# A minibinder against bacterial thioredoxin, swap by swap

## The starting design and how it sits

The starting design is a 68-residue minibinder that lays its fourth strand along surface loops of its target, bacterial thioredoxin. All structures and binding effects described here are computed, and none has been measured.

Target sequence: MSAININKNNFENEVLNSDKTVLLDFWASWCAPCRRVVPIVEEIADERRDIKVGKINVDEEPELANKFSIMSIPTLVVMKNGKIVQQVSGARPKNAILEML

Starting binder sequence: QNLMFVRVIGRRFDEELDAYVYVGYDRKDIPAVVIVKKDPDSVHFYLYKAKNEKNRKRFEKYRKEIGV

The predicted pose of the binder on its target:
Amino acid sequence: MSAININKNNFENEVLNSDKTVLLDFWASWCAPCRRVVPIVEEIADERRDIKVGKINVDEEPELANKFSIMSIPTLVVMKNGKIVQQVSGARPKNAILEML
Amino acid sequence: QNLMFVRVIGRRFDEELDAYVYVGYDRKDIPAVVIVKKDPDSVHFYLYKAKNEKNRKRFEKYRKEIGV
């Protein structure tokens, strides 16, 4: 139902081994445009039971941020069957995020 | 305290870059400079570890300008 906080301990099970499409939001608390995206991905998590939504805090998860080569935030990643199918940077409206799924 | 993987010891705004510049040390105590550029929709990070002469000079330049 809600977005899941992803860390190095649950990344494999929640993301790589997921049967569902996974939407990831890379963010940090000091990032103003990230604050516009967080409520949007939470709405998607509440509305779309067919997908999994995860949030990754880049200050707390440097190895995950490095794994995805995160060089700007927010960054949104769509994963299917353990593979990245789309990765985009920058805040965007809900309909643009939904089109990535 | 931290910015990405860098333990920050000082910062200043660089008017030529239109960006904040942070100096600090990574997890292995290697000196580093992080330049942070903000756009309306994103925040971009540029990390320069002092593993070569150019980056060592970059660190020393900003360290002196910041006063740390």
């Amino acid at each position: 139902m809600s977005a899941i906080n992803i860390n190095k301990n649950n990344f494999e099970n929640e993301v790589l081994n997921s049967d569902k499409t996974v939407l990831l939001d890379f963010w940090a608390s000091w990032c103003a445009p990230c604050r516009r995206v967080v409520p949007i991905v939470e709405e998607i998590a509440d509305e779309r039971r067919d997908i999994k939504v995860g949030k990754i805090n880049v200050d707390e998860e440097p190895e995950l941020a490095n794994k995805f080569s995160i060089m700007s935030i927010p960054t949104l990643v769509v994963m299917k069957n353990g593979k990245i199918v789309q990765q985009v940077s920058g805040a965007r409206p809900k309909n643009a995020i939904l089109e990535m799924l | 305290q931290n910015l990405m993987f860098v333990r920050v010891i000082g910062r200043r705004f660089d008017e030529e870059l239109d960006a904040y510049v942070y100096v600090g040390y990574d997890r292995k105590d290697i000196p580093a400079v992080v330049i942070v550029k903000k756009d309306p929709d994103s925040v971009h990070f540029y990390l320069y570890k002092a593993k070569n002469e150019k980056n060592r000079k970059r660190f020393e330049k900003y360290r002196k300008e910041i006063g740390v």

Backbone hydrogen bonds join binder Asp41, Val43 and Phe45 to target Ala91, Ile73 and Met71, respectively. Binder Leu3, Val43 and Phe45 gather around target Trp30, while binder Asp41 forms a salt bridge with target Arg36. Binder Met4 rests against target Val58, and binder Phe5 and Arg27 against target Pro62.

Each candidate carries swaps in the binder and is compared with the reference, the best design up to that point.

## The amino-terminal loop and strand 3

Does p.Phe5Gly/p.Asp39Leu reduce the starting design's affinity for thioredoxin?

Prediction: No, it raises the predicted affinity, and this candidate becomes the reference. Binder Phe5 lies against target Pro62, whereas Gly5 only grazes target Asp59 and Pro62. On strand 3, binder position 39 loses its negative charge but makes only glancing contact with target Pro33 either way. Binder Asn2 gains a hydrogen bond to the backbone of target Asp59. Glycine may let the loop settle differently, but the swaps arrive together and neither can be given the credit.

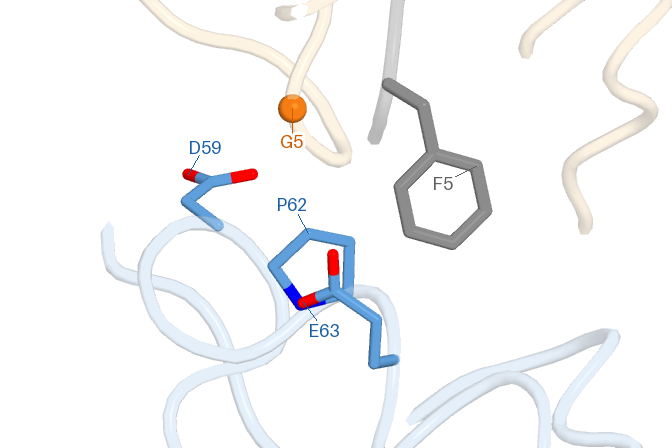
The p.Phe5Gly swap near target Asp59, Pro62 and Glu63, with the old residue in gray, the new in orange and the target's residues in blue. The close-ups each come from a single predicted structure, whose polar contacts are dashed; a bond that most other predictions lack is treated as absent in the text.

## Strands 3 and 4 and the loop between them

Is p.Phe45Lys deleterious to binding of the target?

Prediction: Yes, it is expected to be severely deleterious, so Phe45 stays. In the reference, this strand 4 ring nestles against target Ile70, Met71, Ser72 and Ile73. Lysine keeps the backbone hydrogen bond to target Met71 but loses that packing, probably because its charged tip suits a largely nonpolar patch poorly. Binder Asn2 also loses its bond to target Asp59, and binder Tyr46 its contact with target Met71.

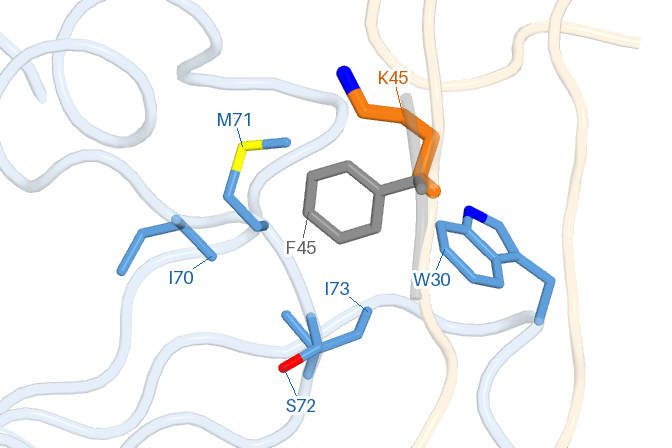
The p.Phe45Lys swap beside target Trp30 and Ile70 through Ile73.

Statement: p.Lys38Ala would impair recognition of the target. True?

Prediction: Not true; modelled recognition stays about steady, and the reference is unchanged. Binder position 38, on strand 3, makes no lasting contact with the target as lysine or as alanine. The long, charged side chain appears to contribute little to the interface.

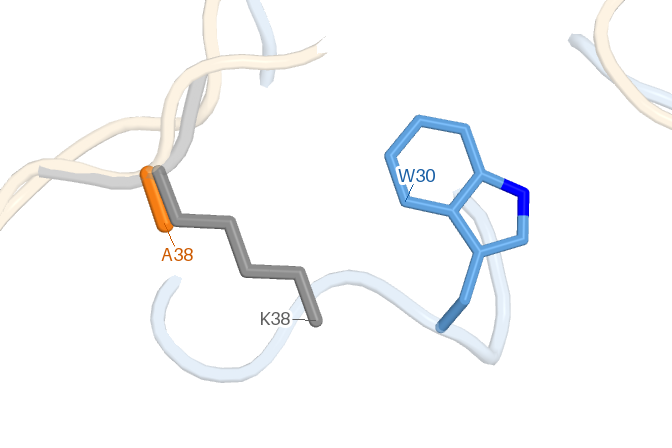
The p.Lys38Ala swap, shown with target Trp30.

Which better describes the p.Asp41Ser candidate: a stronger binder than the reference, or a weaker one?

Prediction: Neither; it is predicted to bind about equally, and Asp41 is retained. Serine at this binder loop position gives up the salt bridge to target Arg36 while preserving the backbone hydrogen bond with target Ala91. The charge pair may be worth little overall, as often happens when water competes for both partners.

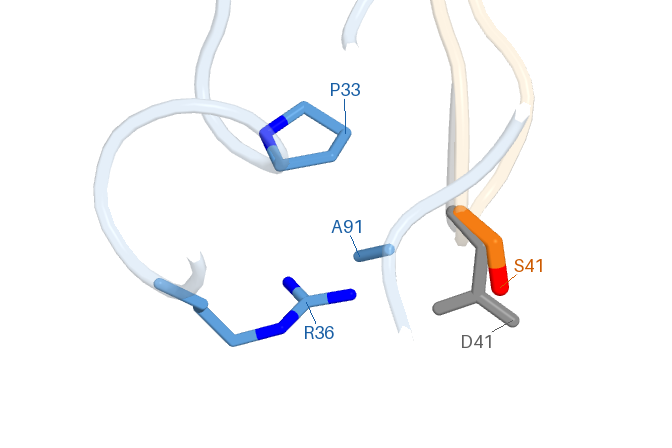
The p.Asp41Ser swap with target Pro33, Arg36 and Ala91.

Does p.Phe45Gly lower the binder's affinity?

Prediction: Yes, computed affinity falls sharply, and the swap is set aside. The binder loses both the ring's packing along target Ile70 through Ile73 and the backbone bond to target Met71, which glycine merely brushes. Farther away, binder Asn2, Met4 and Arg27 lose their contacts with target Asp59, Val58 and Pro62, respectively. Glycine fills no space and favors strands poorly, so it plausibly loosens the seating of the whole binder.

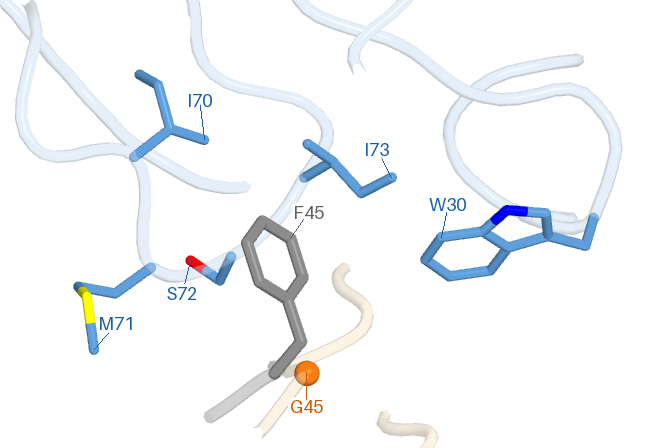
The p.Phe45Gly swap near target Trp30, Ile70, Met71, Ser72 and Ile73.

Is p.Val36Ala harmful to binding?

Prediction: Yes, it is predicted to be harmful, and the reference keeps Val36. This strand 3 valine only skims target Trp30, and alanine has no persistent target contact. Binder Val43 also loses its packing against target Pro33, and binder Asn2 its bond to target Asp59. Valine's branched side chain favors strands and may support neighboring interface residues, which would make it matter more than its faint contact suggests.

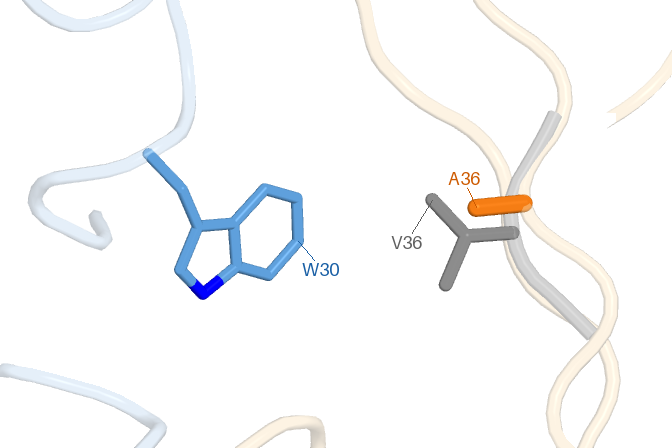
The p.Val36Ala swap next to target Trp30.

Statement: p.Asp41Pro would impair recognition of thioredoxin. True?

Prediction: Not true; recognition is expected to hold roughly level, and the reference stands. Proline forfeits the salt bridge to target Arg36, and binder Pro40 loses its backbone hydrogen bond to the same arginine. The new ring, however, fits against target Gly90 and Ala91, and the backbone bond with Ala91 survives. The added packing may offset the lost polar contacts.

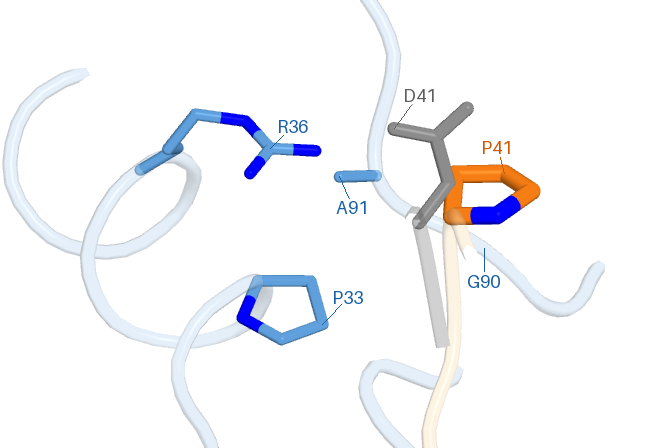
The p.Asp41Pro swap among target Pro33, Arg36, Gly90 and Ala91.

Is the p.His44Trp candidate a stronger binder than the reference, or a weaker one?

Prediction: Neither; its modelled binding is about equivalent, so His44 stays. On strand 4, the histidine leans against target Ser72, and the larger tryptophan reaches target Met71 as well. The wider contact brings no evident benefit, which suggests that bulk is of little value here.

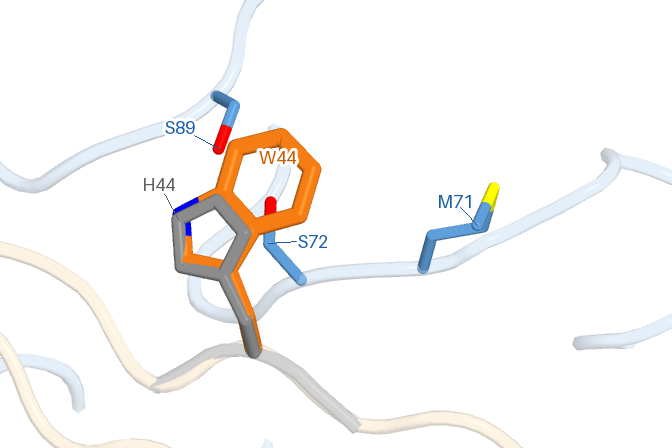
The p.His44Trp swap with target Met71, Ser72 and Ser89.

Does p.Ser42Thr reduce affinity for the target?

Prediction: No, it leaves predicted affinity much as it is and is not carried forward. Binder Ser42, on strand 4, sits loosely among target Pro33, Ile73, Pro74, Ser89 and Gly90. Threonine adds a methyl group and forms a hydrogen bond to the backbone of target Ile73. That bond may only repay the cost of taking the hydroxyl out of water.

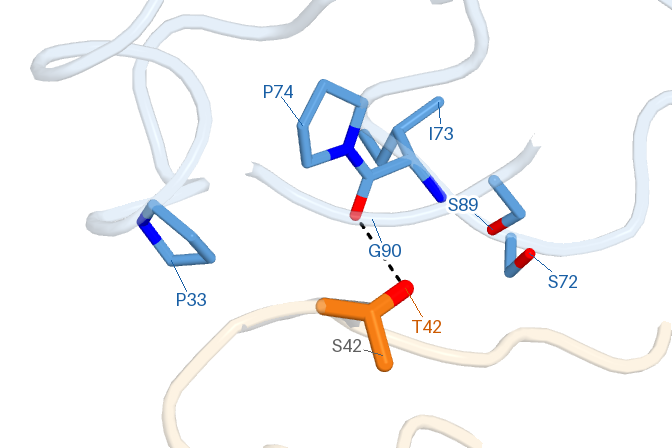
The p.Ser42Thr swap amid target Pro33, Ser72, Ile73, Pro74, Ser89 and Gly90.

Is p.Tyr46Phe deleterious to binding?

Prediction: No, it is computed to be roughly neutral, and Tyr46 remains. Either ring at this strand 4 position lies against target Met71. The two differ only by tyrosine's hydroxyl, which therefore seems dispensable for the contact.

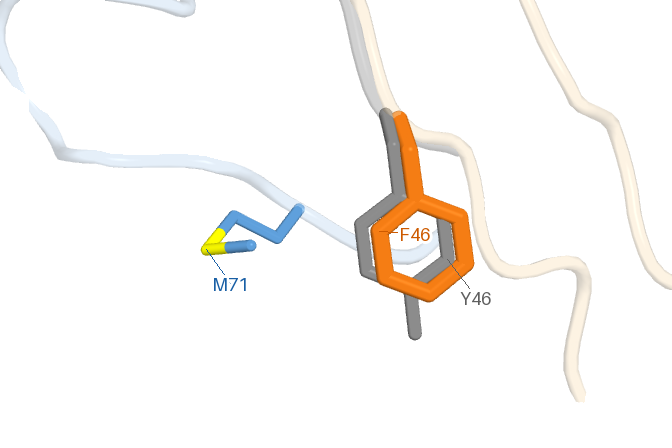
The p.Tyr46Phe swap beside target Met71.

Statement: p.Asp41Glu would weaken recognition of the target. True?

Prediction: Not true; predicted recognition is essentially steady, and the reference keeps Asp41. Glutamate preserves the salt bridge with target Arg36 and the backbone bond with target Ala91, and adds packing against that alanine. Aspartate, serine, proline and glutamate all fare alike here, so the backbone bond they share may matter more than the side chain.

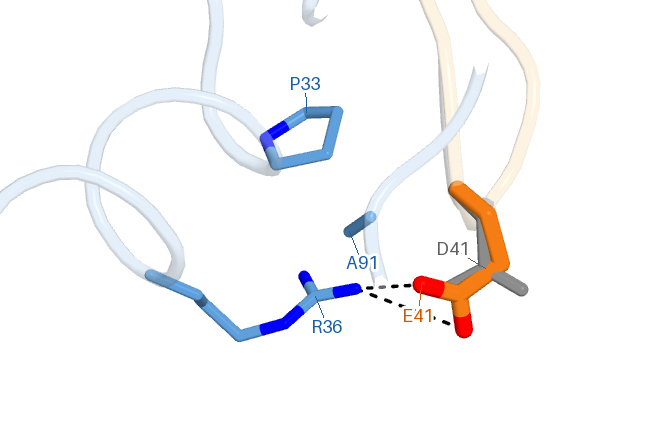
The p.Asp41Glu swap near target Pro33, Arg36 and Ala91.

## The amino-terminal loop with positions 44 and 40

Which better describes p.Met4Phe/p.His44Tyr: a stronger binder than the reference, or a weaker one?

Prediction: Neither; it is expected to bind comparably, and neither swap is kept. Like methionine, phenylalanine at binder position 4 rests on target Val58 while its backbone hydrogen bonds to target Asp59. Binder Tyr44 takes over histidine's contact with target Ser72. Both sites seem to accommodate the new rings, although opposing effects could be cancelling.

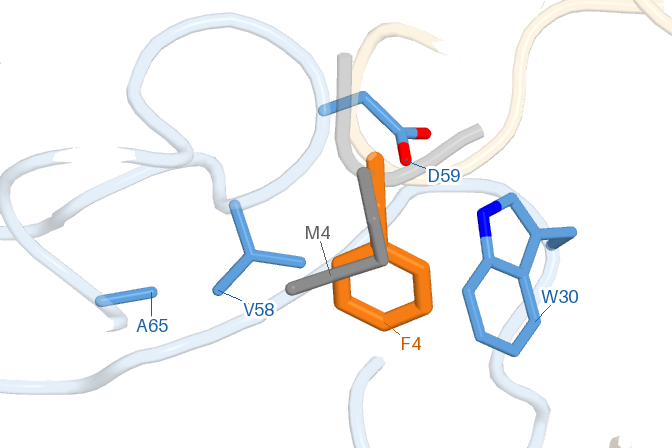
The p.Met4Phe swap with target Trp30, Val58, Asp59 and Ala65.

Does p.Leu3Phe/p.Pro40Gly reduce the binder's affinity?

Prediction: Yes, it greatly reduces modelled affinity, and the reference stands. Binder position 3 meets target Trp30 with either side chain. Binder Gly40 loses the backbone hydrogen bond that proline makes to target Arg36 and only brushes target Pro33. Binder Asp41 gains packing against target Ala91, while binder Asn2 loses its bond to target Asp59. Trading rigid proline for flexible glycine may slacken the loop before strand 4, but a poorer fit of phenylalanine could also be responsible.

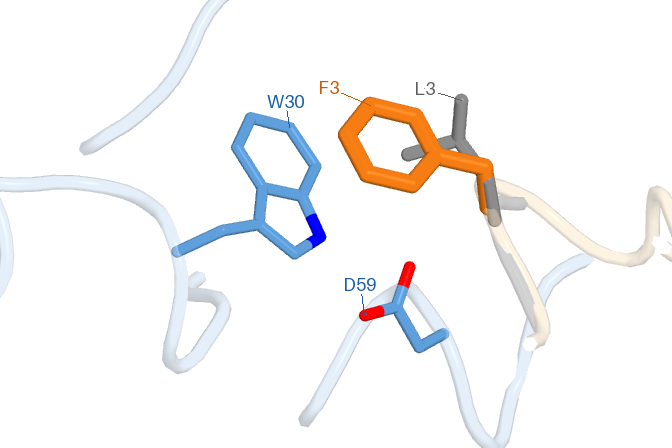
The p.Leu3Phe swap beside target Trp30 and Asp59.

## Strand 4 and the surrounding contacts

Is p.Ser42Val deleterious to binding of thioredoxin?

Prediction: No; it is predicted to be advantageous, and this candidate becomes the reference. Where serine makes only fleeting contacts, binder Val42 sits snugly against target Gly90, whose lack of a side chain allows a close approach. Threonine has nearly the same shape yet brings no gain, so the benefit probably comes from a fully nonpolar side chain.

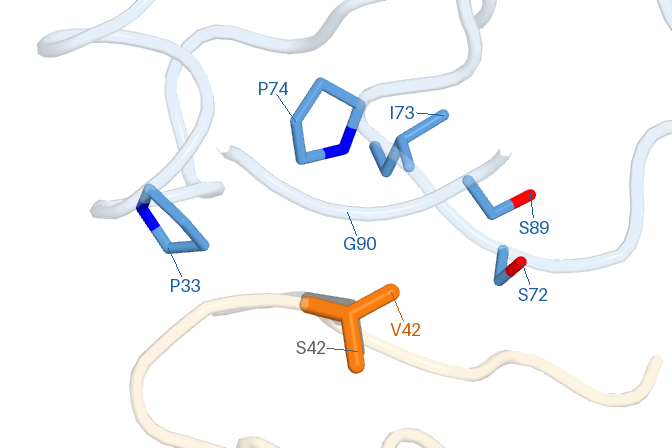
The p.Ser42Val swap amid target Pro33, Ser72, Ile73, Pro74, Ser89 and Gly90.

Statement: p.His44Asn would impair recognition. True?

Prediction: Not true; computed recognition stays about the same, and His44 is retained. Asparagine replaces the ring's packing against target Ser72 with a hydrogen bond to that residue. With tryptophan and tyrosine also tolerated, this binder position appears to accept either kind of contact.

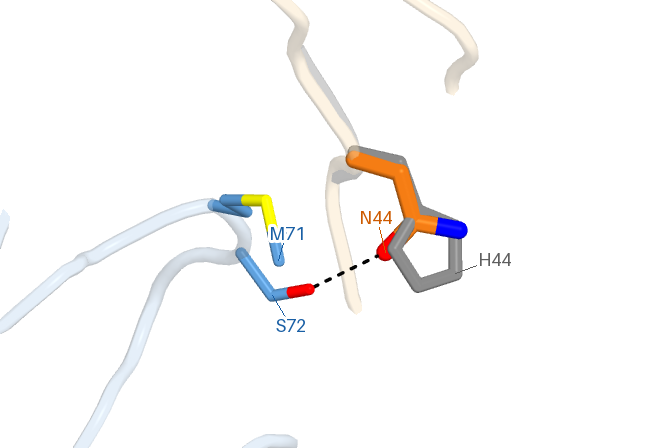
The p.His44Asn swap next to target Met71 and Ser72.

Is p.Leu3Phe/p.Pro40Ala a stronger binder than the reference, or a weaker one?

Prediction: A weaker one, as modelled, so Leu3 and Pro40 stay. Binder Phe3 still lies against target Trp30, and binder Ala40 keeps the backbone bond to target Arg36, so the contacts do not explain the decline. Both candidates carrying Phe3 also lack Pro40, leaving open whether the added ring, the missing proline or both are at fault.

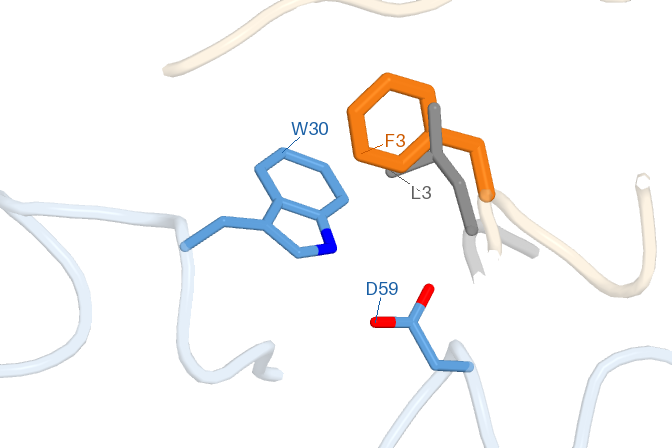
The p.Leu3Phe swap, shown with target Trp30 and Asp59.

Does p.Phe45Ser reduce affinity for thioredoxin?

Prediction: Yes, it reduces predicted affinity and is not adopted. Serine holds the backbone bond to target Met71 but loses the packing along target Ile70 through Ile73. Binder His44 shifts from leaning on target Ser72 to hydrogen bonding with it, and binder Met4 parts from target Val58. As with lysine, the backbone bond seems unable to compensate for missing nonpolar contact.

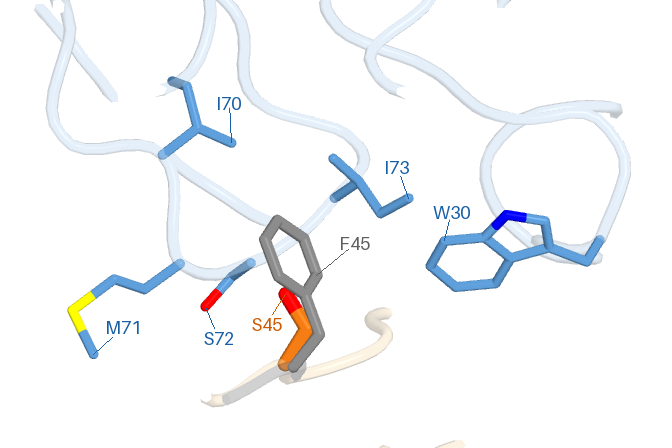
The p.Phe45Ser swap with target Trp30 and Ile70 through Ile73.

Is p.Phe45Ile harmful to binding of the target?

Prediction: No; it is expected to help, and this candidate becomes the reference. Isoleucine keeps the backbone bond to target Met71 and the contact with target Ile73, and now engages target Trp30. It gives up packing against target Ile70, Met71 and Ser72, and binder Tyr46 also leaves target Met71. Unlike lysine, glycine or serine, isoleucine offers wholly nonpolar bulk, and its branched, strand-favoring shape may fit between target Trp30 and Ile73 better than a flat ring does.

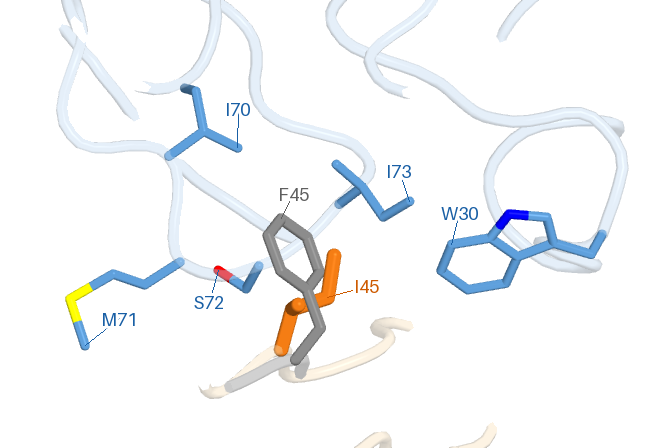
The p.Phe45Ile swap with target Trp30 and Ile70 through Ile73.

Statement: p.Tyr46Lys would impair recognition of the target. True?

Prediction: Not true; modelled recognition is about unchanged, and the reference keeps Tyr46. With Ile45 in the binder, neither tyrosine nor lysine at position 46 stays in contact with the target. That likely explains why a charge so costly at the neighboring position is tolerated here.

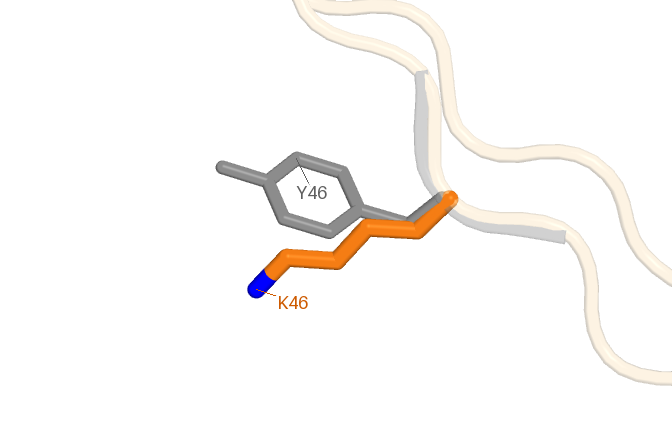
The p.Tyr46Lys swap, with no target residue near enough to be drawn.

## The interface as a whole

The best design overall is p.Phe5Gly/p.Asp39Leu/p.Ser42Val/p.Phe45Ile. It is predicted to bind far better than the starting design, and its interface is modelled with confidence.

Final binder sequence: QNLMGVRVIGRRFDEELDAYVYVGYDRKDIPAVVIVKKLPDVVHIYLYKAKNEKNRKRFEKYRKEIGV

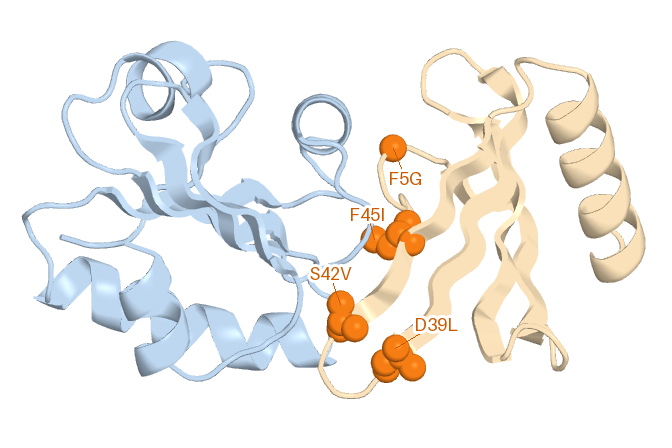
The whole final complex, with the target in pale blue, the binder in pale orange and the side chains that differ from the start as orange spheres.

The predictions favor a binder whose backbone at positions 41, 43 and 45 pairs with target Ala91, Ile73 and Met71, reinforced by branched nonpolar side chains. Binder Val42 suits the surface at target Gly90, and binder Ile45 suits target Trp30 and Ile73. Binder Val43, never varied here, meets target Trp30, Cys31 and Pro33, while binder Leu3 and Val36 also surround the tryptophan. Binder Met4 and Arg27 extend the interface to target Val58 and Pro62. Binder Gly5 and Leu39 are favored as a pair, with their separate effects unknown.

Binder positions 38, 41, 44 and 46 tolerate the swaps tried, with no clear predicted gain even where a contact is added. The predictions argue against a charged, small polar or absent side chain at binder position 45, against trimming Val36 to alanine, and against combining Phe3 with the loss of Pro40. Above all, they favor well-fitted nonpolar side chains along a strand that keeps its backbone bonds to the target.